The target is a Sigma-54-dependent Fis family transcriptional regulator from Gammaproteobacteria, possibly a single domain of it.

Target sequence: MRQAWCLDFITKPIDLGGLRVVVGQALRVSERRPEAETRLIGDSEAMRAIRATITKLARSQAPVYISGESGTGKELVARNIHDQGPRSGQPFVPVNCGAIPQDLLESEFFGHRKGSFTGAVADQPGLFQAAHGGTLFLDEVAELPIPMQVKLLRAIQERCVHPIGAQQEVPVDVRILSATHKDLAPLATDGRFRQDLYYRINVIELHVPPLRPRREDIPDLVGVCPGGYYLR

Starting binder, an 82-residue minibinder: MLEAIKKFLKEVDKMSNEEVKEAFKEIIDEAAEEHPNLKPTIKQWKKDFESEIERKSDKQIRKLAKRYMETLYDVLEFYLDQ

Computed backbone of the complex, before any changes:
Amino acid sequence: MRQAWCLDFITKPIDLGGLRVVVGQALRVSERRPEAETRLIGDSEAMRAIRATITKLARSQAPVYISGESGTGKELVARNIHDQGPRSGQPFVPVNCGAIPQDLLESEFFGHRKGSFTGAVADQPGLFQAAHGGTLFLDEVAELPIPMQVKLLRAIQERCVHPIGAQQEVPVDVRILSATHKDLAPLATDGRFRQDLYYRINVIELHVPPLRPRREDIPDLVGVCPGGYYLR
Amino acid sequence: MLEAIKKFLKEVDKMSNEEVKEAFKEIIDEAAEEHPNLKPTIKQWKKDFESEIERKSDKQIRKLAKRYMETLYDVLEFYLDQ
Repeated sequence: MRQAWCLDFITKPIDLGGLRVVVGQALRVSERRPEAETRLIGDSEAMRAIRATITKLARSQAPVYISGESGTGKELVARNIHDQGPRSGQPFVPVNCGAIPQDLLESEFFGHRKGSFTGAVADQPGLFQAAHGGTLFLDEVAELPIPMQVKLLRAIQERCVHPIGAQQEVPVDVRILSATHKDLAPLATDGRFRQDLYYRINVIELHVPPLRPRREDIPDLVGVCPGGYYLR
Repeated sequence: MLEAIKKFLKEVDKMSNEEVKEAFKEIIDEAAEEHPNLKPTIKQWKKDFESEIERKSDKQIRKLAKRYMETLYDVLEFYLDQ
């Protein structure tokens, strides 16, 4: 089962948002599992523009950088780009770069051979290998330490990974989608994020606007969470 | 510009390394001029390519140039798909 993030959440206090979300979900013909709702909802100008851009991006294989505040649905946007594209039947692997302990990052991303370090009790494929043929979504990419940024850049450029303790590199074919809530450009300028990596992942930028404008589109409505985002 | 990149990708395996480097530079410079919004990105790619090829074999140079041109094609196709 592919992991899916439901965007159709609306806060409980109102019927109108909840009814629209439920009707939209019920009318949606999907081959995805019922627990996974990937539809972006809302008729605002901003939401229509985002949906149109997602459809265009899905036809491309270019790396996409998704900017926006935490909780704006960046992963759901990335999942929609994947699901509407030619890799839709292939893995979509989301990764929160800030959630992986620093000493495990290399092993999680690139895998390892049994015995390559203390605690390596079995061979393990990495997240790049899990995403092979599909899409790797790097959420909070700014949280990666500089040494990991170097290794990430090499994997993207060379389209292969080197598991820890392995003698040979493993080819990978992965579309890169990335995101952070931080303003990445100043970090690249200040040397806290590598400029070479910045220009390899921020090739096309998609900005997801904050939720506050969506609430103004429905002034008497308090959305029901989880599972719904409304854009103005 | 898309046709120039397609031609490069079709012919790169038959080109000498000097031809690859020259064609890469011509395409990159033209793309930067034609697309001002992408210019900082494209100029950085040119800088990175020129730095990296100093330590790479002929086969590695050809592969790297191909990777950059594939990415350039994808991004230009996106912006031209208006």

Nobody has measured any of these complexes: the structures are modelled, and every statement about better or worse binding is a computed prediction.

With P40→F + E52→Q + R67→E, binding is predicted to weaken greatly, so the starting binder remains the parent sequence. On helix 3, F40 gains a firm contact with target Y199, where P40 makes only a slight one, and Q52 stays in light contact, as E52 was. On helix 4, R67 sits against target R159, like charge to like; E67 forms a salt bridge with it instead. Binder E70 loses its own salt bridge to R159, though, so the new acid may replace that attraction rather than add to it. The contacts don't explain so large a drop.

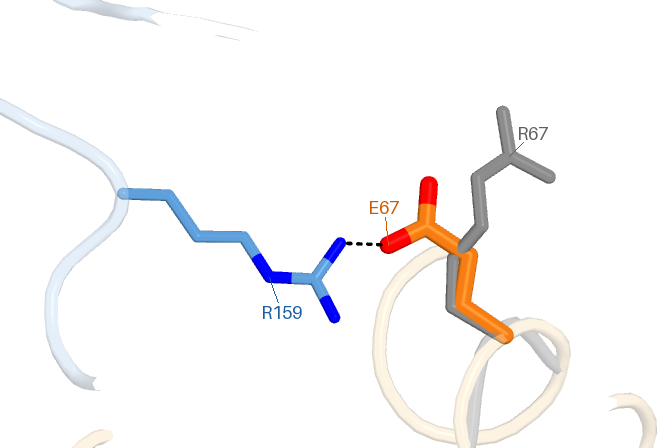
R67→E near target R159, with the old side chain in gray, the new one in orange and the target in blue. These views use one predicted model apiece and draw its polar contacts as dashes; a bond that most other predictions lack is treated as absent in the text.

The annotation on the second design, D48→K + R67→Y + F78→I, reads: probably a much worse binder. The parent sequence is unchanged. Parent F78, on helix 4, lies against target K56, L57 and I204, and its backbone hydrogen-bonds to K56. I78 keeps none of this and touches only S60. Y67 finds I156, Q157 and R200, while K48 has only slight contact with Q195. A likely contributor is the loss of a large aromatic ring from a greasy patch, though three mutations share the result.

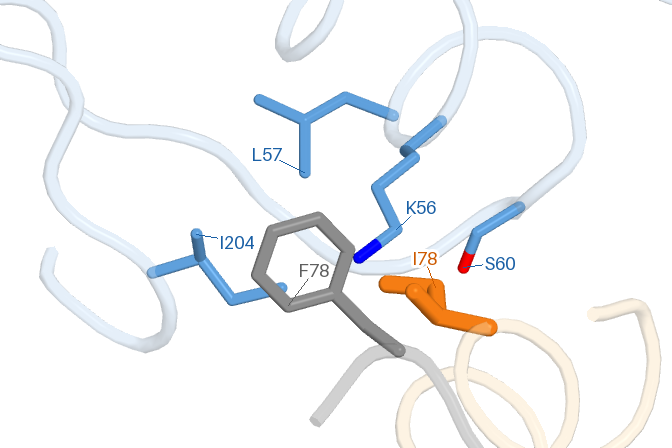
F78→I with target residues K56, L57, S60 and I204.

In terms of binding the target, D48→I + E70→I + V75→A + F78→L presumably makes the binder far inferior to the parent sequence, which stays in place. L78 still covers target K56, L57 and I204, but the backbone hydrogen bond to K56 is gone. A75 touches V203 and I204 only lightly, where V75 rests firmly on V203. I70 and I48 reach nothing steady. E70's salt bridge with target R159 disappears, as does binder D81's with R59, and losing two charge pairs probably hurts. The design cannot say which mutation matters most.

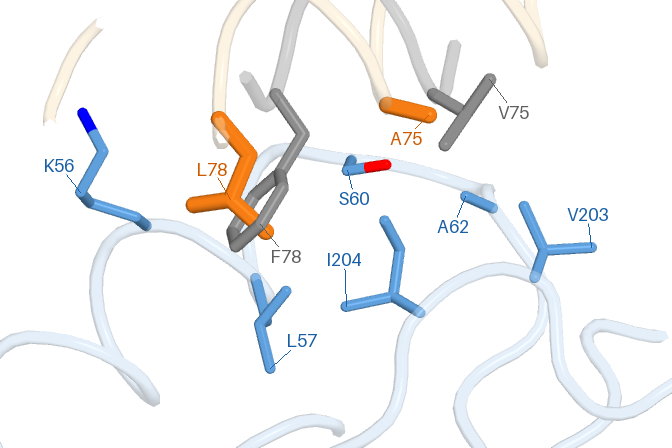
F78→L and V75→A with target residues K56, L57, S60, A62, V203 and I204.

What Q44→E + R67→K + D81→Q does to binding, by prediction, is weaken it, and the parent sequence holds. The binder shifts on the target. E44, on helix 3, gains a salt bridge with target R200, and binder D48 gains another. Against that, K67 touches nothing, Q81 loses the salt bridge to R59, W45 loses its side-chain hydrogen bond to the backbone of Y199, and Y68 leaves R200. The new charge pairs probably don't repay the lost aromatic contacts.

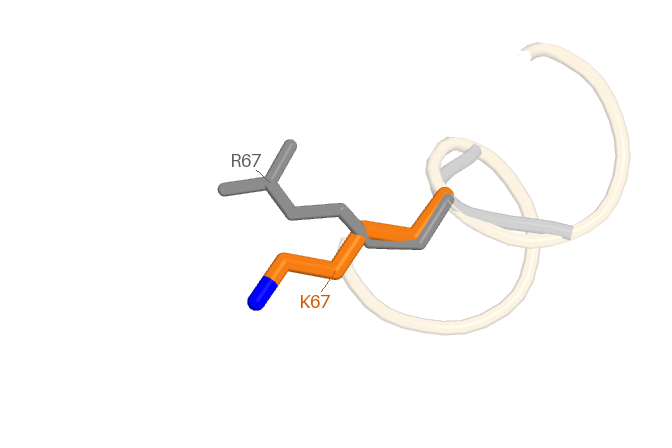
R67→K, with no target residue close enough to be drawn.

Once V75→A is made, the binder is expected to grip the target more tightly than the parent sequence does, and the mutated design becomes the new parent. This is a single mutation, so the credit is its own. V75, on helix 4, rests on target V203; A75 makes only light contact with A62, V203 and I204. The backbone of neighboring D74 gains a hydrogen bond to S60. Less contact with a better prediction suggests that a small side chain suits this spot.

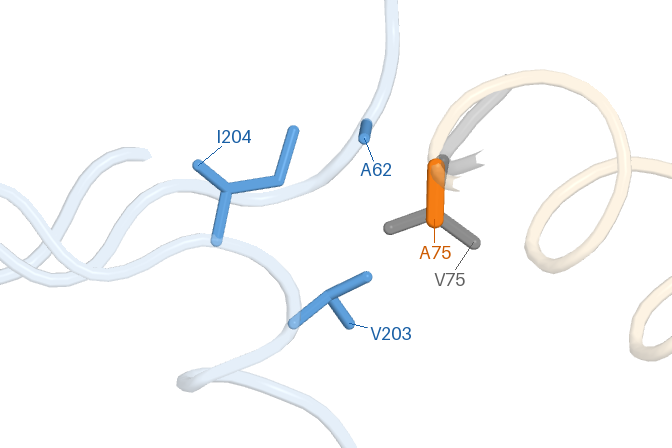
V75→A with target residues A62, V203 and I204.

With D48→E + L64→R + A75→K + F78→L, binding is predicted to weaken greatly, and the parent sequence is kept. The model doesn't settle on a trustworthy position for this binder, so its new contacts can't be read. In the parent, A75 sits lightly among target A62, V203 and I204, F78 covers K56, L57 and I204, and D48 and L64 make slight contacts with D196 and Q157. A long, charged lysine is probably a poor match for the small, nonpolar surroundings of position 75, but the other mutations may contribute.

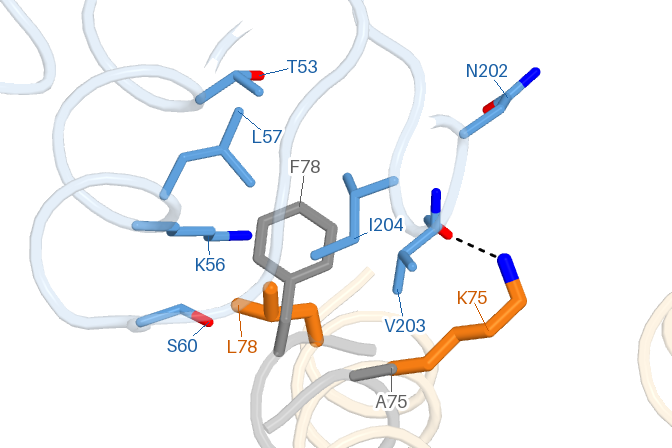
F78→L and A75→K with target residues T53, K56, L57, S60, N202, V203 and I204.

For K7→S + L9→I + R67→D, the annotation is: probably a neutral change. The parent sequence carries on. Positions 7 and 9 lie on helix 1 and touch nothing before or after. D67 replaces a like-charge contact at target R159 with salt bridges to both R159 and R200, and it also meets Q157. Binder K63 newly hydrogen-bonds through its side chain to the backbone of E158, and E52 pairs with R154. The chemistry looks favorable, yet no gain is predicted, and the contacts don't show why.

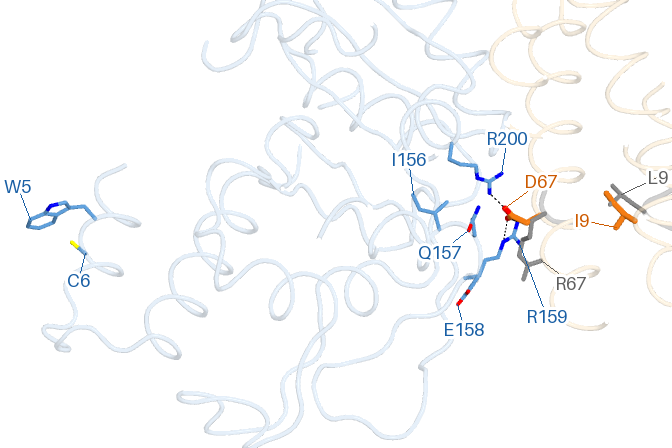
R67→D and L9→I with target residues W5, C6, I156, Q157, E158, R159 and R200.

In terms of binding the target, T41→W presumably makes the binder inferior to the parent sequence, which remains. T41, on helix 3, rests on target Y199. W41 keeps that contact, adds V203, and hydrogen-bonds to the backbone of Y199. Elsewhere, D48 and E52 pair with R200, but helix 4 loses Y68's contact with R200, E70's salt bridge with R159 and D74's backbone hydrogen bond to S60. The indole's bulk is probably accommodated at the expense of helix 4.

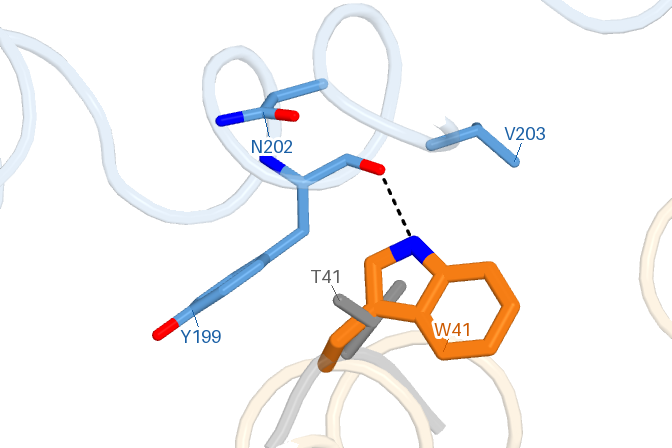
T41→W with target residues Y199, N202 and V203.

What D13→E + E52→I + Y68→K + Q82→N does to binding, by prediction, is weaken it greatly, leaving the parent sequence as it was. Positions 13 and 82 have no steady contact. I52 still meets target Q157, but without E52's hydrogen bond. Y68, on helix 4, lies against R200; K68 sets a positive charge beside that arginine. E70's salt bridge with R159 also goes. Repulsion at R200 is a plausible part of the loss, though E52→I may share it.

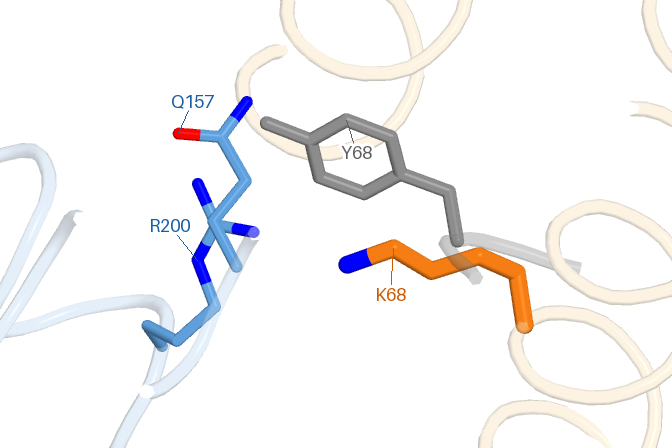
Y68→K with target residues Q157 and R200.

Once D81→S is made, the binder is expected to grip the target about as tightly as the parent sequence does, and the parent is retained. D81, near the end of helix 4, rests on target K56 and forms a salt bridge with R59. S81 has no charge to offer and makes only slight contact with either. Since this mutation stands alone, the salt bridge to R59 probably adds little here.

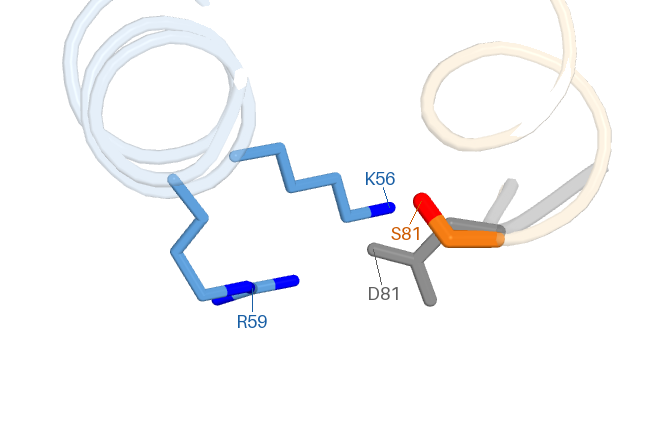
D81→S with target residues K56 and R59.

With T71→F, binding is predicted to weaken, and the parent sequence stays. T71, on helix 4, touches target V203; F71 covers A62, P63 and V203. D48 and E52 gain salt bridges with R200, while E70 loses its pair with R159 and D74 loses its contacts with S60 and Q61. More nonpolar contact at position 71 is not enough, probably because so large a ring disturbs its neighbors on the same helix.

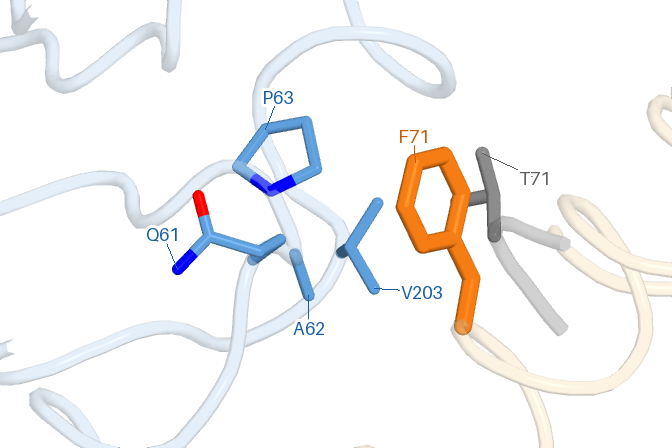
T71→F with target residues Q61, A62, P63 and V203.

The annotation on K56→R + E70→K + F78→M reads: probably a much worse binder. The parent sequence is not replaced. R56, in the loop before helix 4, gains a salt bridge with target E158, and M78 still covers K56, L57 and I204. K70, however, makes no steady contact, where E70 pairs with R159. Replacing an acid with a base near a target arginine is a likely cost, but M78 is not a ring either, and the two effects can't be separated.

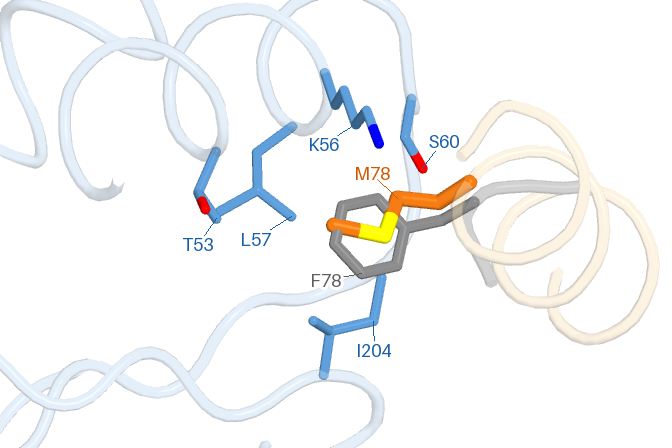
F78→M with target residues T53, K56, L57, S60 and I204.

In terms of binding the target, K7→S + T41→M + T71→D presumably makes the binder superior to the parent sequence, and this design becomes the new parent. S7 is away from the interface. M41 rests on target Y199 and V203, where T41 reaches only Y199. D71 gives up T71's contact with V203 for a salt bridge with R200. Binder D74 now hydrogen-bonds to S60 through its side chain instead of its backbone, and E70 loses its pair with R159. An acid facing R200 is a sensible source of the gain, but M41 may contribute equally.

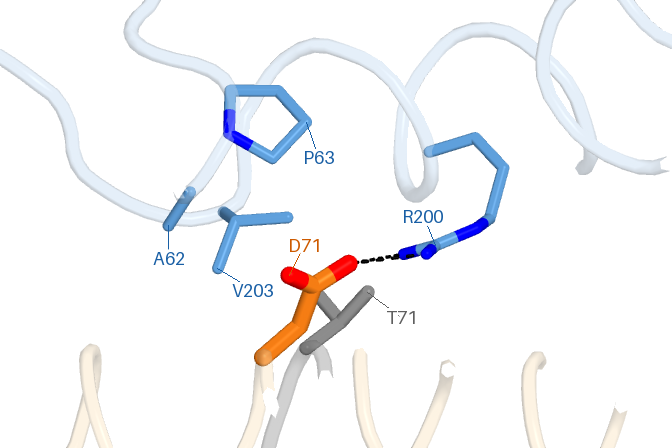
T71→D with target residues A62, P63, R200 and V203.

What E70→K + D71→I + F78→E does to binding, by prediction, is weaken it greatly, so the parent sequence stands. The model again gives no dependable placement, and only the parent's contacts can be discussed. There, D71 pairs with target R200, F78 covers T53, K56, L57 and I204, and E70 touches nothing steady. Putting a charge at 78, against L57 and I204, is probably unfavorable, and I71 cannot form the salt bridge to R200.

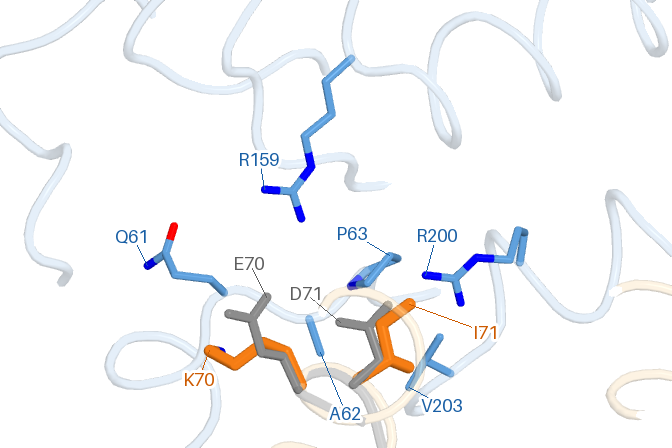
D71→I and E70→K with target residues Q61, A62, P63, R159, R200 and V203.

Once E54→A + Q60→Y + K63→R + R67→D is made, the binder is expected to grip the target more tightly than the parent sequence does, and it takes over as parent. Position 54 has no contact either way. On helix 4, Y60 now rests on target E158, which Q60 doesn't reach. R63 hydrogen-bonds through its side chain to the backbone of Q157 and E158, and lies against R159 despite the like charge. D67 gives up R67's hydrogen bond to the backbone of Q157 and forms a salt bridge with R159. Swapping repulsion for attraction there probably helps, but the gain belongs to the set.

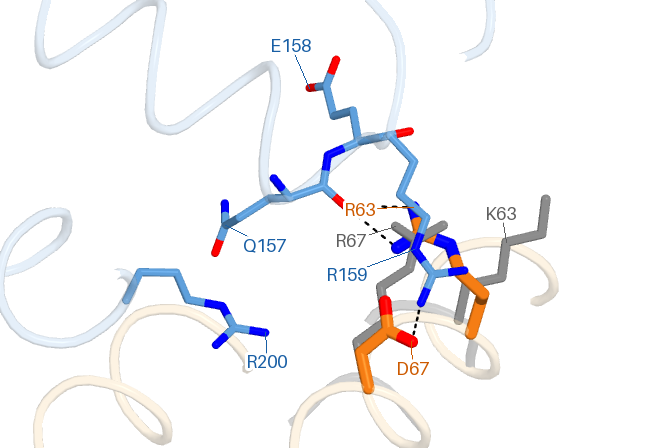
R67→D and K63→R with target residues Q157, E158, R159 and R200.

With N17→A + E52→M + Y79→R, binding is predicted to hold steady, and the parent sequence is kept. Position 17 is off the interface. M52 rests on target Q157 but loses E52's salt bridge with R154. Y79, on helix 4, contacts I204 and hydrogen-bonds through its side chain to the backbone of E205; R79 only grazes V203. Meanwhile Y60 gains a hydrogen bond and R63 a salt bridge, both with E158, which may offset the losses.

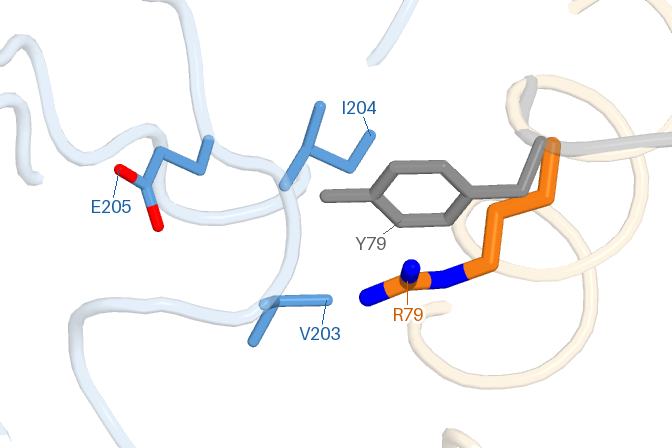
Y79→R with target residues V203, I204 and E205.

For Q44→D + E52→A + Y68→H + D71→E, the annotation is: probably a much worse binder. The parent sequence remains. D44 keeps target Y199 but loses Q195 and D196. A52 gives up the salt bridge with R154. H68 stays against R200 without Y68's hydrogen bond to Q157. E71 covers A62, P63 and V203 but no longer pairs with R200, even though its charge is unchanged. Losing two salt bridges to target arginines probably matters, though no single mutation can be blamed.

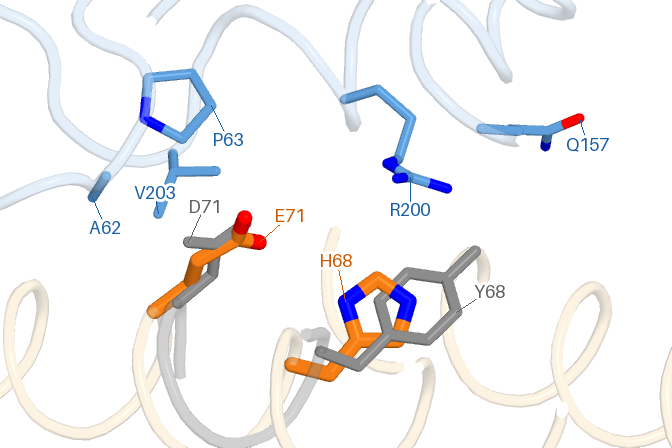
D71→E and Y68→H with target residues A62, P63, Q157, R200 and V203.

In terms of binding the target, D74→E presumably makes the binder on par with the parent sequence, which is not displaced. D74, on helix 4, hydrogen-bonds to target S60 and rests on it. E74 does both and adds A62, while binder D71 loses its own contact with A62. The two acids offer the same chemistry, which probably explains the small effect.

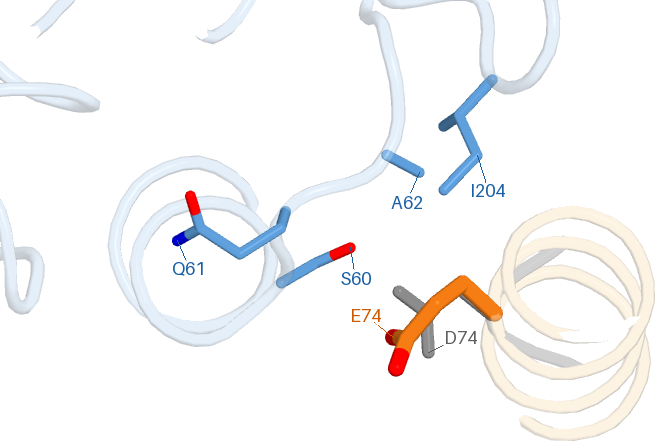
D74→E with target residues S60, Q61, A62 and I204.

The best design overall is therefore the one carrying V75→A, K7→S + T41→M + T71→D, and E54→A + Q60→Y + K63→R + R67→D. It is predicted to bind far better than the starting binder.

Final binder sequence: MLEAIKSFLKEVDKMSNEEVKEAFKEIIDEAAEEHPNLKPMIKQWKKDFESEIARKSDKYIRRLAKDYMEDLYDALEFYLDQ

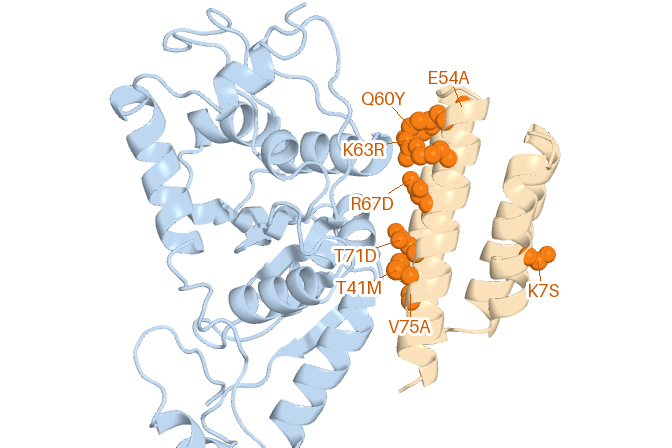
The whole final complex, with the target in pale blue, the binder in pale orange and the side chains that differ from the start as orange spheres.

The predictions favor a binder that lays helices 3 and 4 on this target and matches its two characters, a nonpolar patch and a cluster of arginines. At the patch of target L57 and I204, beside K56, they favor phenylalanine at binder position 78: every design with isoleucine, leucine, methionine or glutamate there fares much worse, though always alongside other mutations. Position 75 wants a small side chain, since alanine beats valine on its own. Position 41, facing Y199 and V203, does worse with tryptophan, while methionine belongs to an improved set.

The arginines call for acids. Aspartate at 71, facing R200, and at 67, facing R159, both belong to improved sets, but aspartate at 67 is neutral in an earlier set and glutamate there appears in a much worse one, so a matching charge alone guarantees nothing. Phenylalanine at 71 is worse on its own. Tyrosine at 68, against R200, is best left alone on present evidence, as lysine and histidine both appear in much weaker designs. Tyrosine at 60 and arginine at 63 join the gains around Q157 and E158. Position 74 accepts either acid, and position 81 tolerates losing its charge, at least in the background where serine was tried. The things to avoid are added positive charge facing R159 or R200, charge in the nonpolar patch, and large rings at 41 or 71.